# Nanobody variants against cobalt-precorrin 5A hydrolase

The target was cobalt-precorrin 5A hydrolase from Acetobacter.

Target sequence: MIFLGLGWNSRATLAQAQACIARALAYHSGKELSALAVPAFRHATNLPLQVANCLGIRIVWVELAAMQQMNAHCQTVSARSMQHTGVASVSEACALVAAGPQGKLIVPRCSMNGVTCAVAEGDI

Starting nanobody, numbered sequentially along the chain: EVQLVESGGGLVQPGRSLTLSCAASGFTLDDNLMGWYRQAPGKQRELVAAIFSGETGYADSVKGRFTISRDNAKNSIYLQMNSLRPEDTALYYCAAFYSPPFRAYWGQGTQVTVSS

Every structure and binding outcome described here was predicted by computation, not measured.

## CDR3 and the target's leucines

Trial 1 made the replacement F102T in CDR3, and the variant was predicted to bind far more weakly than the starting design. F102 had rested against the target's L25, L33, L55 and I57, with a backbone-to-backbone hydrogen bond to L33. No reliable pose emerged with threonine, whose short, polar side chain probably could not cover this hydrophobic patch. The start remained the incumbent, meaning the best design so far.

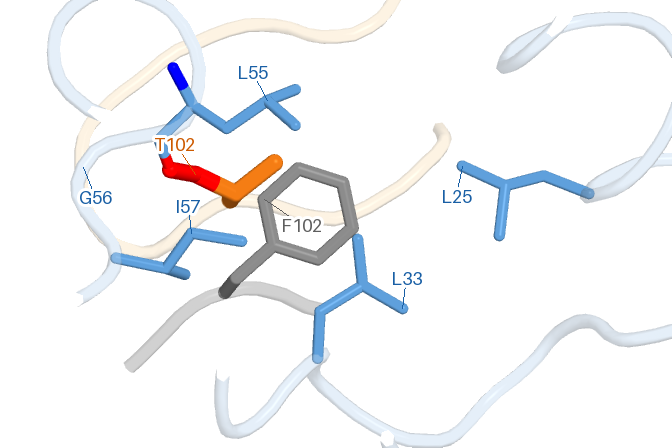
F102T, with the old side chain gray, the new one orange, and target residues L25, L33, L55 and I57 blue. These views use one predicted model apiece and draw its polar contacts as dashes; a bond that most other predictions lack is treated as absent in the text.

Trial 2 tried F102Y, and the modelled interface deteriorated sharply. Tyrosine kept the aromatic ring, yet the nanobody could not be placed with confidence. Its added hydroxyl may have been too bulky or too polar to bury among the target's leucines.

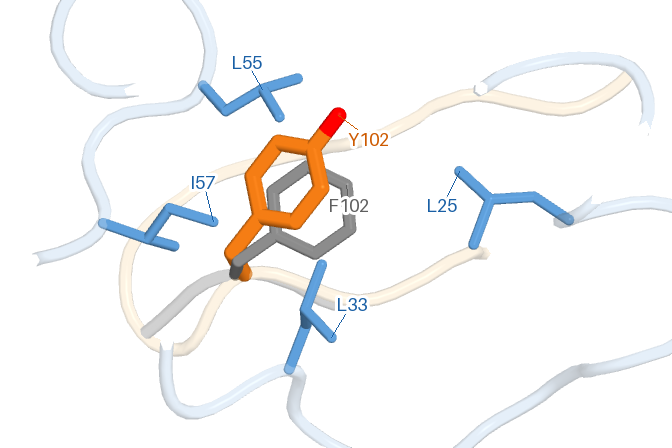
F102Y laid onto the incumbent's pose, beside target L25, L33, L55 and I57.

With F102M in trial 3, predicted binding was much weaker, and the pose was again uncertain. Methionine is hydrophobic but flexible, so its failure suggested that the patch favored a flat, rigid shape as well as a nonpolar surface.

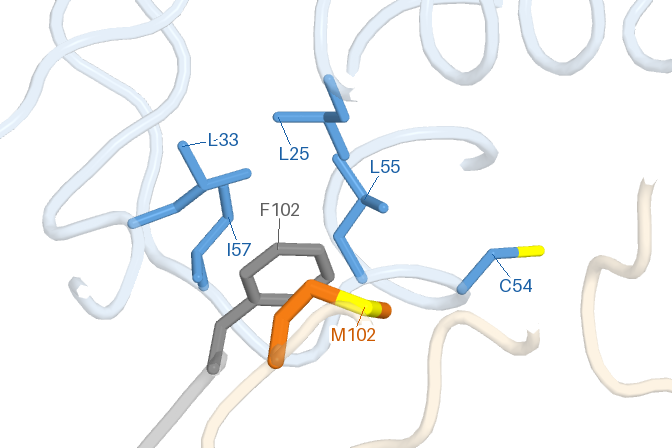
F102M among target L25, L33, C54, L55 and I57.

Trial 4 introduced P101L, which was predicted to bind far more weakly. This CDR3 proline had lain against target E32, whereas leucine gave no dependable pose. Proline restricts backbone rotation, so it may have helped hold the neighboring F102 in position.

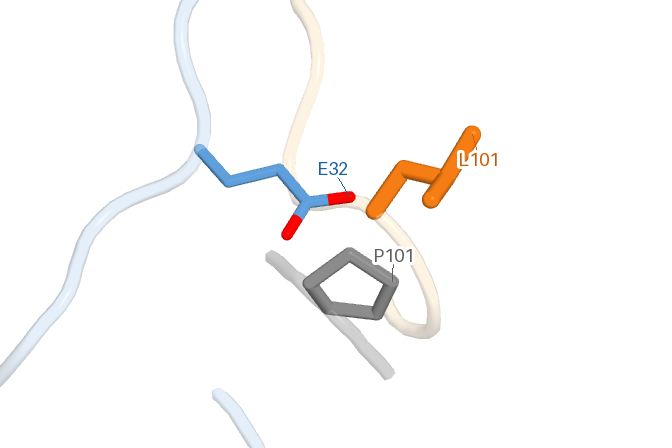
P101L next to target E32.

In trial 5, A104L made the modelled interface deteriorate severely. The CDR3 alanine had only grazed target S29 and G30, and the variant's placement was unreliable. A lightly contacting residue can still occupy a tight space, and leucine may have been too large for this one.

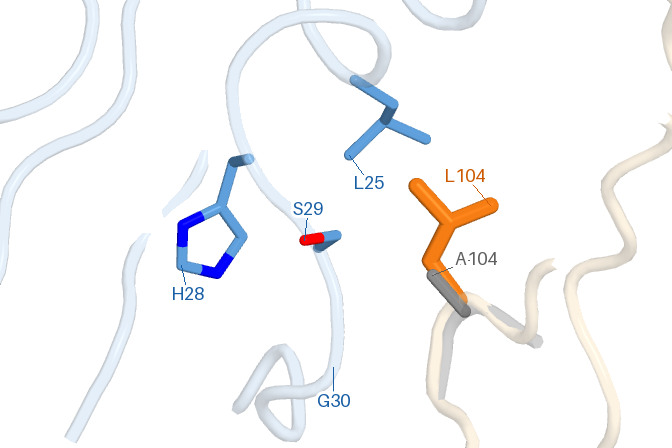
A104L superimposed on the incumbent's pose, near target L25, H28, S29 and G30.

## The aromatic contacts of CDR2 and CDR3

Trial 6 made F52Y in CDR2 and left predicted binding about the same. Both rings lay against target Q18 and C54, and the hydroxyl found no new partner. Elsewhere, the nanobody's F102 lost its backbone hydrogen bond to target L33. The replacement was not kept.

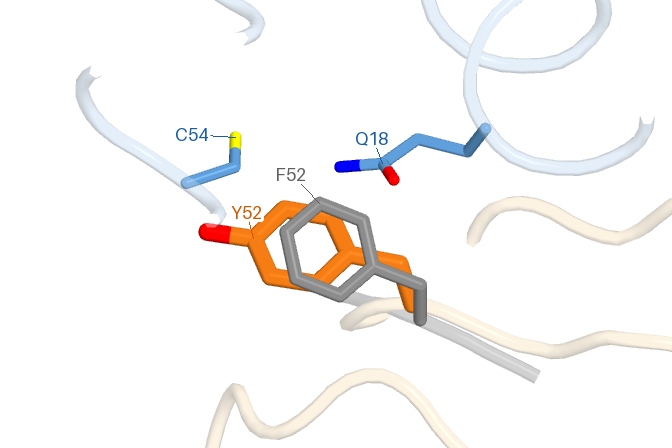
F52Y beside target Q18 and C54.

Trial 7 tried F52W, and the variant was predicted to bind more tightly. Tryptophan retained the contacts with target Q18 and C54, reached I21 and L55 as well, and hydrogen-bonded to Q18 through its own backbone. The larger ring probably buried more nonpolar surface, outweighing a lost contact between framework W106 and target A26. This variant became the incumbent.

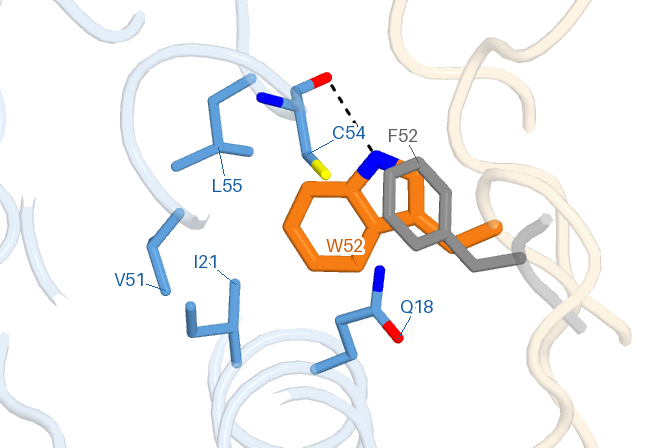
F52W with target Q18, I21, V51, C54 and L55.

F102I followed in trial 8 and greatly weakened predicted binding. In the incumbent, F102 touched target L25, L33 and L55, but isoleucine yielded no trustworthy pose. It is hydrophobic, but branches close to the backbone and presumably could not match the ring's reach.

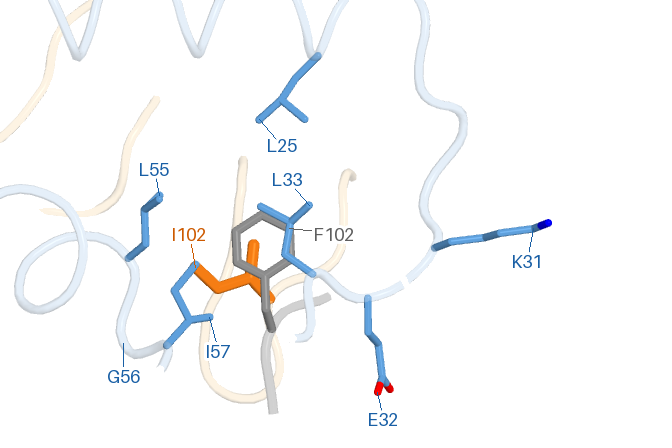
F102I amid target residues including L25, L33, L55 and I57.

## Around the CDR2 and CDR3 contacts

Trial 9 reversed a CDR2 charge with E55R, and the modelled interface deteriorated badly. Glutamate had sat against target A15 without a salt bridge, and the arginine variant had no convincing placement. Either charge or extra length could have been responsible; the contacts did not distinguish them.

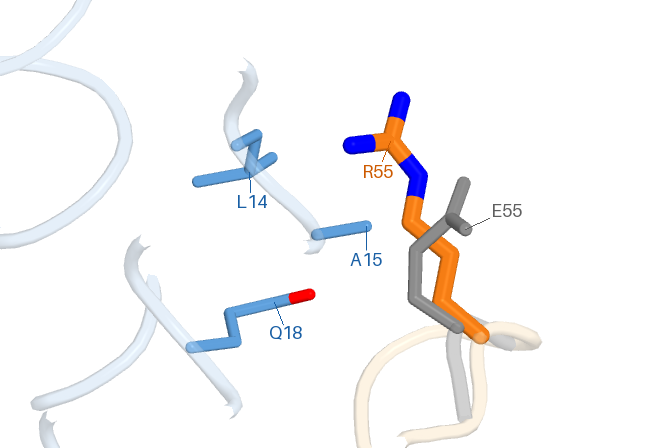
E55R laid onto the incumbent's pose, near target L14, A15 and Q18.

After Y58I in trial 10, predicted binding was essentially unchanged. Tyrosine and isoleucine each merely brushed target M112, suggesting that this CDR2 side chain contributed little to the interface. The incumbent kept Y58.

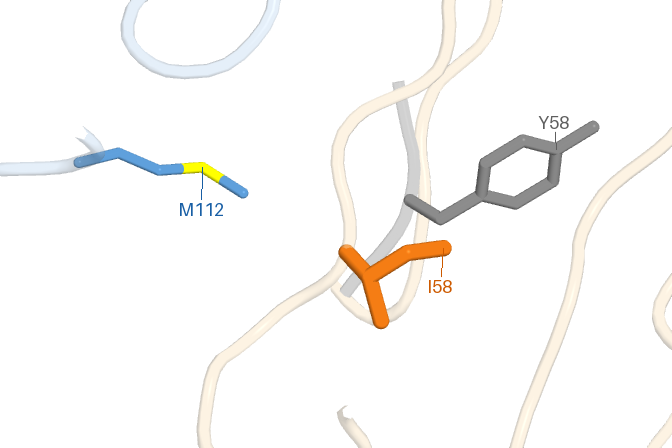
Y58I near target M112.

Trial 11 introduced Y98L in CDR3, and the modelled interface improved. Neither residue made a lasting contact with the target, so the effect was probably indirect, perhaps through the loop's shape. The nanobody's Q44 gained a hydrogen bond to target Y27, while its A104 and W106 gained contacts with target H28 and A26, respectively. The salt bridge from nanobody R103 to target E32 disappeared. Y98L was carried forward with F52W.

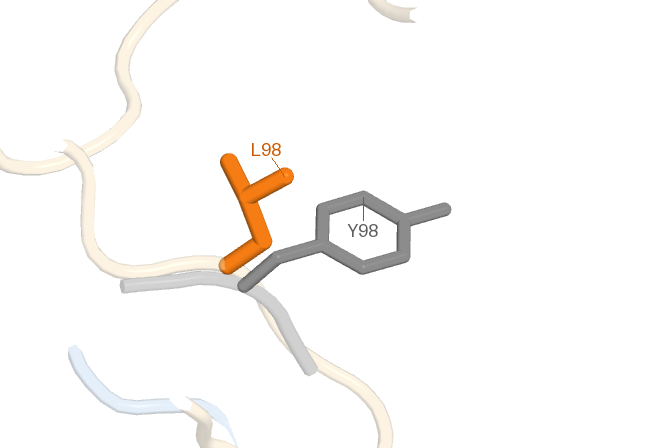
Y98L, with no target residue close enough to be drawn.

## Contacts around the target's L55 and H28

Trial 12 repeated F102T on the new incumbent, and the variant was predicted to bind far more weakly. Threonine kept the contact and backbone hydrogen bond with target L33 and added a hydrogen bond to the backbone of target L55. However, it no longer packed against L25 or L55, and nanobody S99 lost its own bond to L55. The new polar contact apparently could not make up for the lost hydrophobic burial.

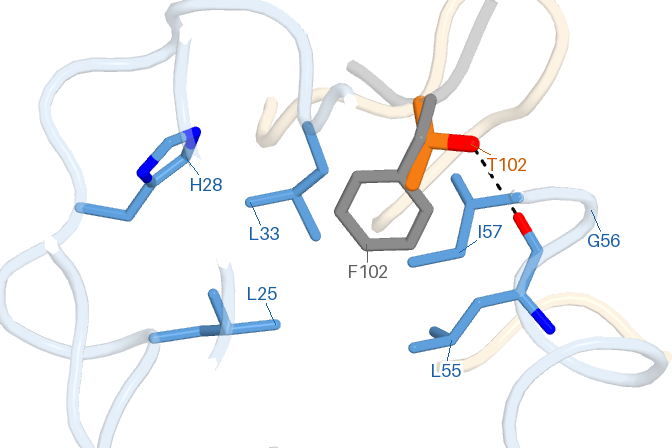
F102T with target L25, H28, L33, L55, G56 and I57.

W52H, in trial 13, weakened predicted binding. Histidine still touched target Q18 and C54 and formed a hydrogen bond to Q18, but missed I21 and L55, which tryptophan had reached. Framework L47 gained a contact with target M112. These gains seemed too small to offset the shrunken ring, and W52 stayed.

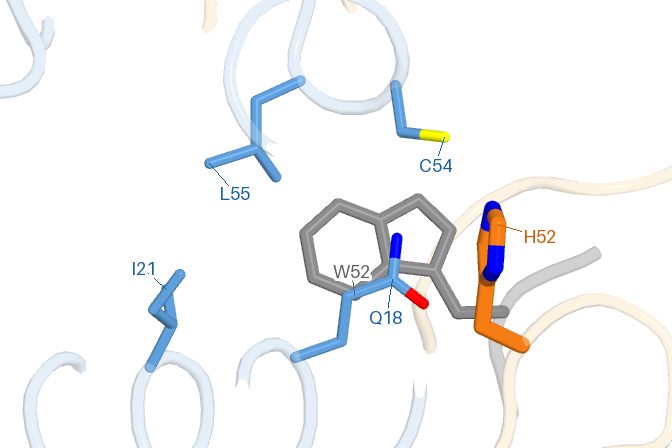
W52H beside target Q18, I21, C54 and L55.

The replacement in trial 14 was A104P, and the modelled interface deteriorated. Proline kept alanine's contact with target H28 and added G30, but the framework lost its hold nearby. Q44 gave up its hydrogen bond to target Y27, and W106 lost both its contact with target A26 and its bond to the H28 backbone. Like leucine earlier, proline may have been hard to accommodate without disturbing its neighbors.

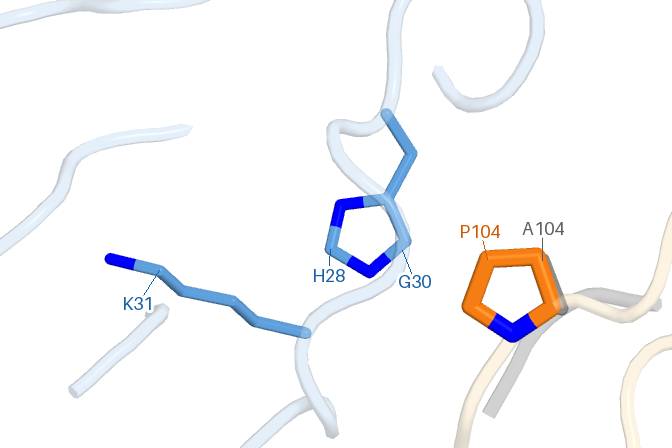
A104P near target H28, G30 and K31.

Trial 15 returned to F102I, which was predicted to bind much more weakly. Isoleucine preserved the backbone bond to target L33 and touched L33 and L55, but fell short of L25. Nanobody R103 gained a contact with target E32, while W106 lost its bond to the target's H28 backbone. Threonine had also missed L25, suggesting that spanning the whole patch was part of phenylalanine's value.

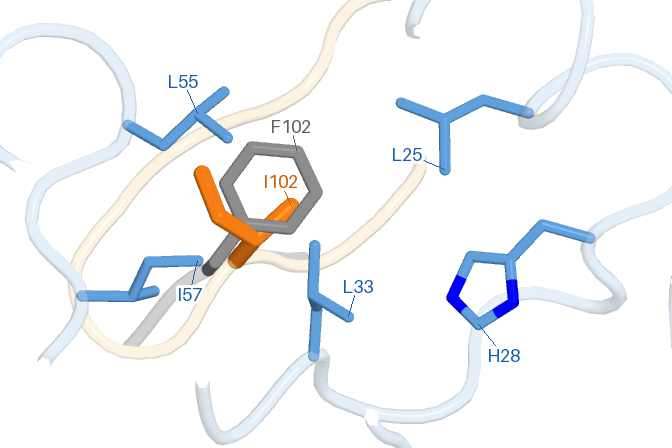
F102I among target L25, H28, L33, L55 and I57.

With S99T in trial 16, the nanobody was predicted to bind more weakly. The CDR3 serine had hydrogen-bonded to the backbone of target L55. Threonine kept that bond, added one to the G56 backbone and pressed against both residues, so the contacts did not explain the decline. The extra methyl group may have strained the loop.

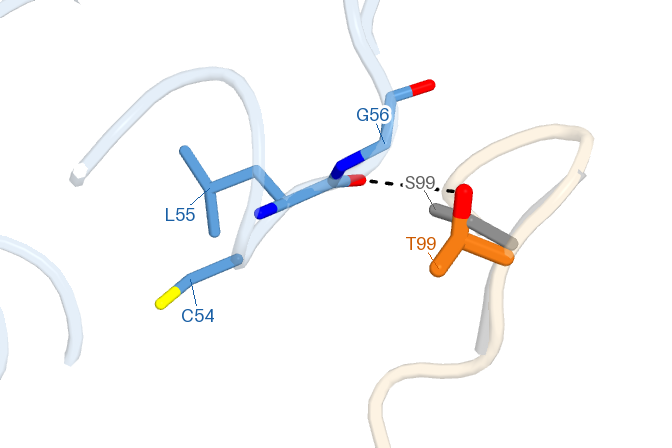
S99T beside target C54, L55 and G56.

## CDR2 and the helix around the target's Q18

Trial 17 made W52Y, and the modelled interface deteriorated greatly. Tyrosine held on to target Q18 and C54 and picked up L14, but lost I21 and L55. As in trial 6, the backbone bond between nanobody F102 and target L33 vanished, hinting that tyrosine here affected how CDR3 sat. Tyrosine had matched phenylalanine earlier, but the comparison was now with tryptophan.

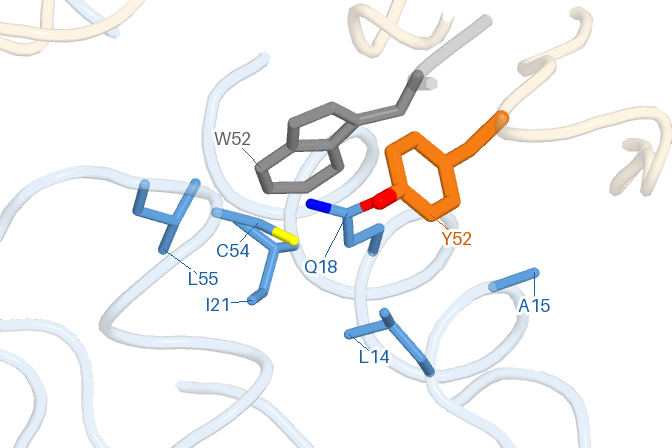
W52Y with target L14, Q18, I21, C54 and L55.

Trial 18 introduced G57A in CDR2, and the variant was predicted to bind more tightly. Glycine had scarcely reached target A19, whereas alanine's methyl group rested against it. The nanobody's W52 also changed partners, leaving target I21, C54 and L55 for A15 and A19 and gaining a hydrogen bond to Q18. The benefit could have come from the methyl contact, the reseated tryptophan or a less flexible backbone. G57A joined the incumbent.

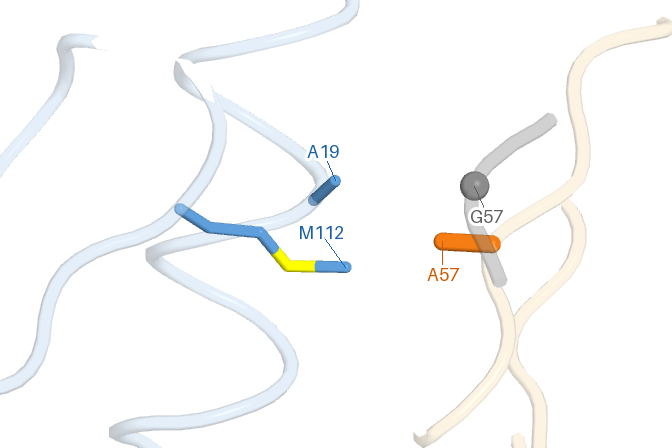
G57A near target A19 and M112.

In trial 19, W52L made predicted binding far weaker. Tryptophan had covered target A15, Q18 and A19 and hydrogen-bonded to Q18, while leucine only touched Q18. The lack of both a broad ring and a side-chain hydrogen-bond donor plausibly explained the loss, and the incumbent stood.

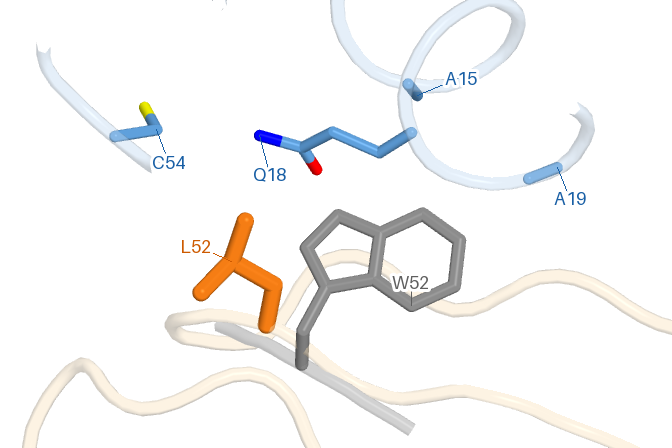
W52L beside target A15, Q18, A19 and C54.

## The interface as a whole

The best design was F52W+G57A+Y98L. It had a confidently modelled interface and was predicted to bind far more tightly than the start.

Final sequence: EVQLVESGGGLVQPGRSLTLSCAASGFTLDDNLMGWYRQAPGKQRELVAAIWSGETAYADSVKGRFTISRDNAKNSIYLQMNSLRPEDTALYYCAAFLSPPFRAYWGQGTQVTVSS

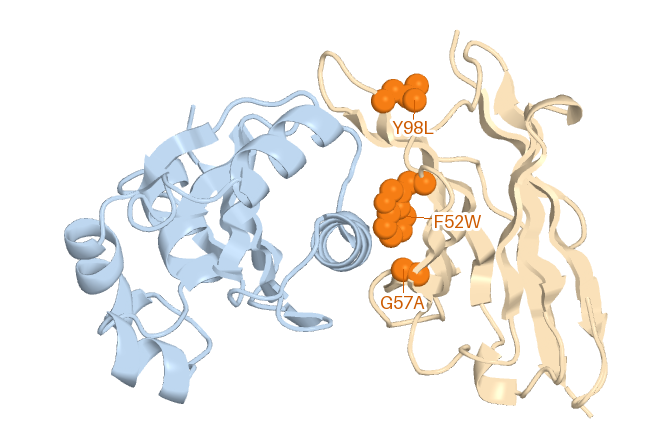
The final complex, with the target pale blue, the nanobody pale orange and the side chains that differ from the start as orange spheres.

In CDR3, the predictions favored phenylalanine at 102, spanning target L25, L33, L55 and I57 while its backbone paired with L33. Around it they favored P101 against target E32, a small hydrogen-bonding S99 at the target's L55 backbone, and a compact A104 against target H28. Leucine was preferred to tyrosine at 98 despite making no steady contact.

In CDR2, they favored a broad tryptophan at 52 and a small alanine at 57 along the target helix bearing A15, Q18 and A19, with glutamate retained at 55. Position 58 tolerated isoleucine. The framework's Y37, R45 and W106 supplied hydrogen bonds to the target backbone between A22 and H28, although no trial replaced them.

The predictions argued most strongly against threonine, isoleucine, methionine or tyrosine at nanobody position 102, leucine at 101 or 104, arginine at 55, and exchanging W52 for tyrosine or leucine. H52, T99 and P104 were also disfavored, even though each made a new contact.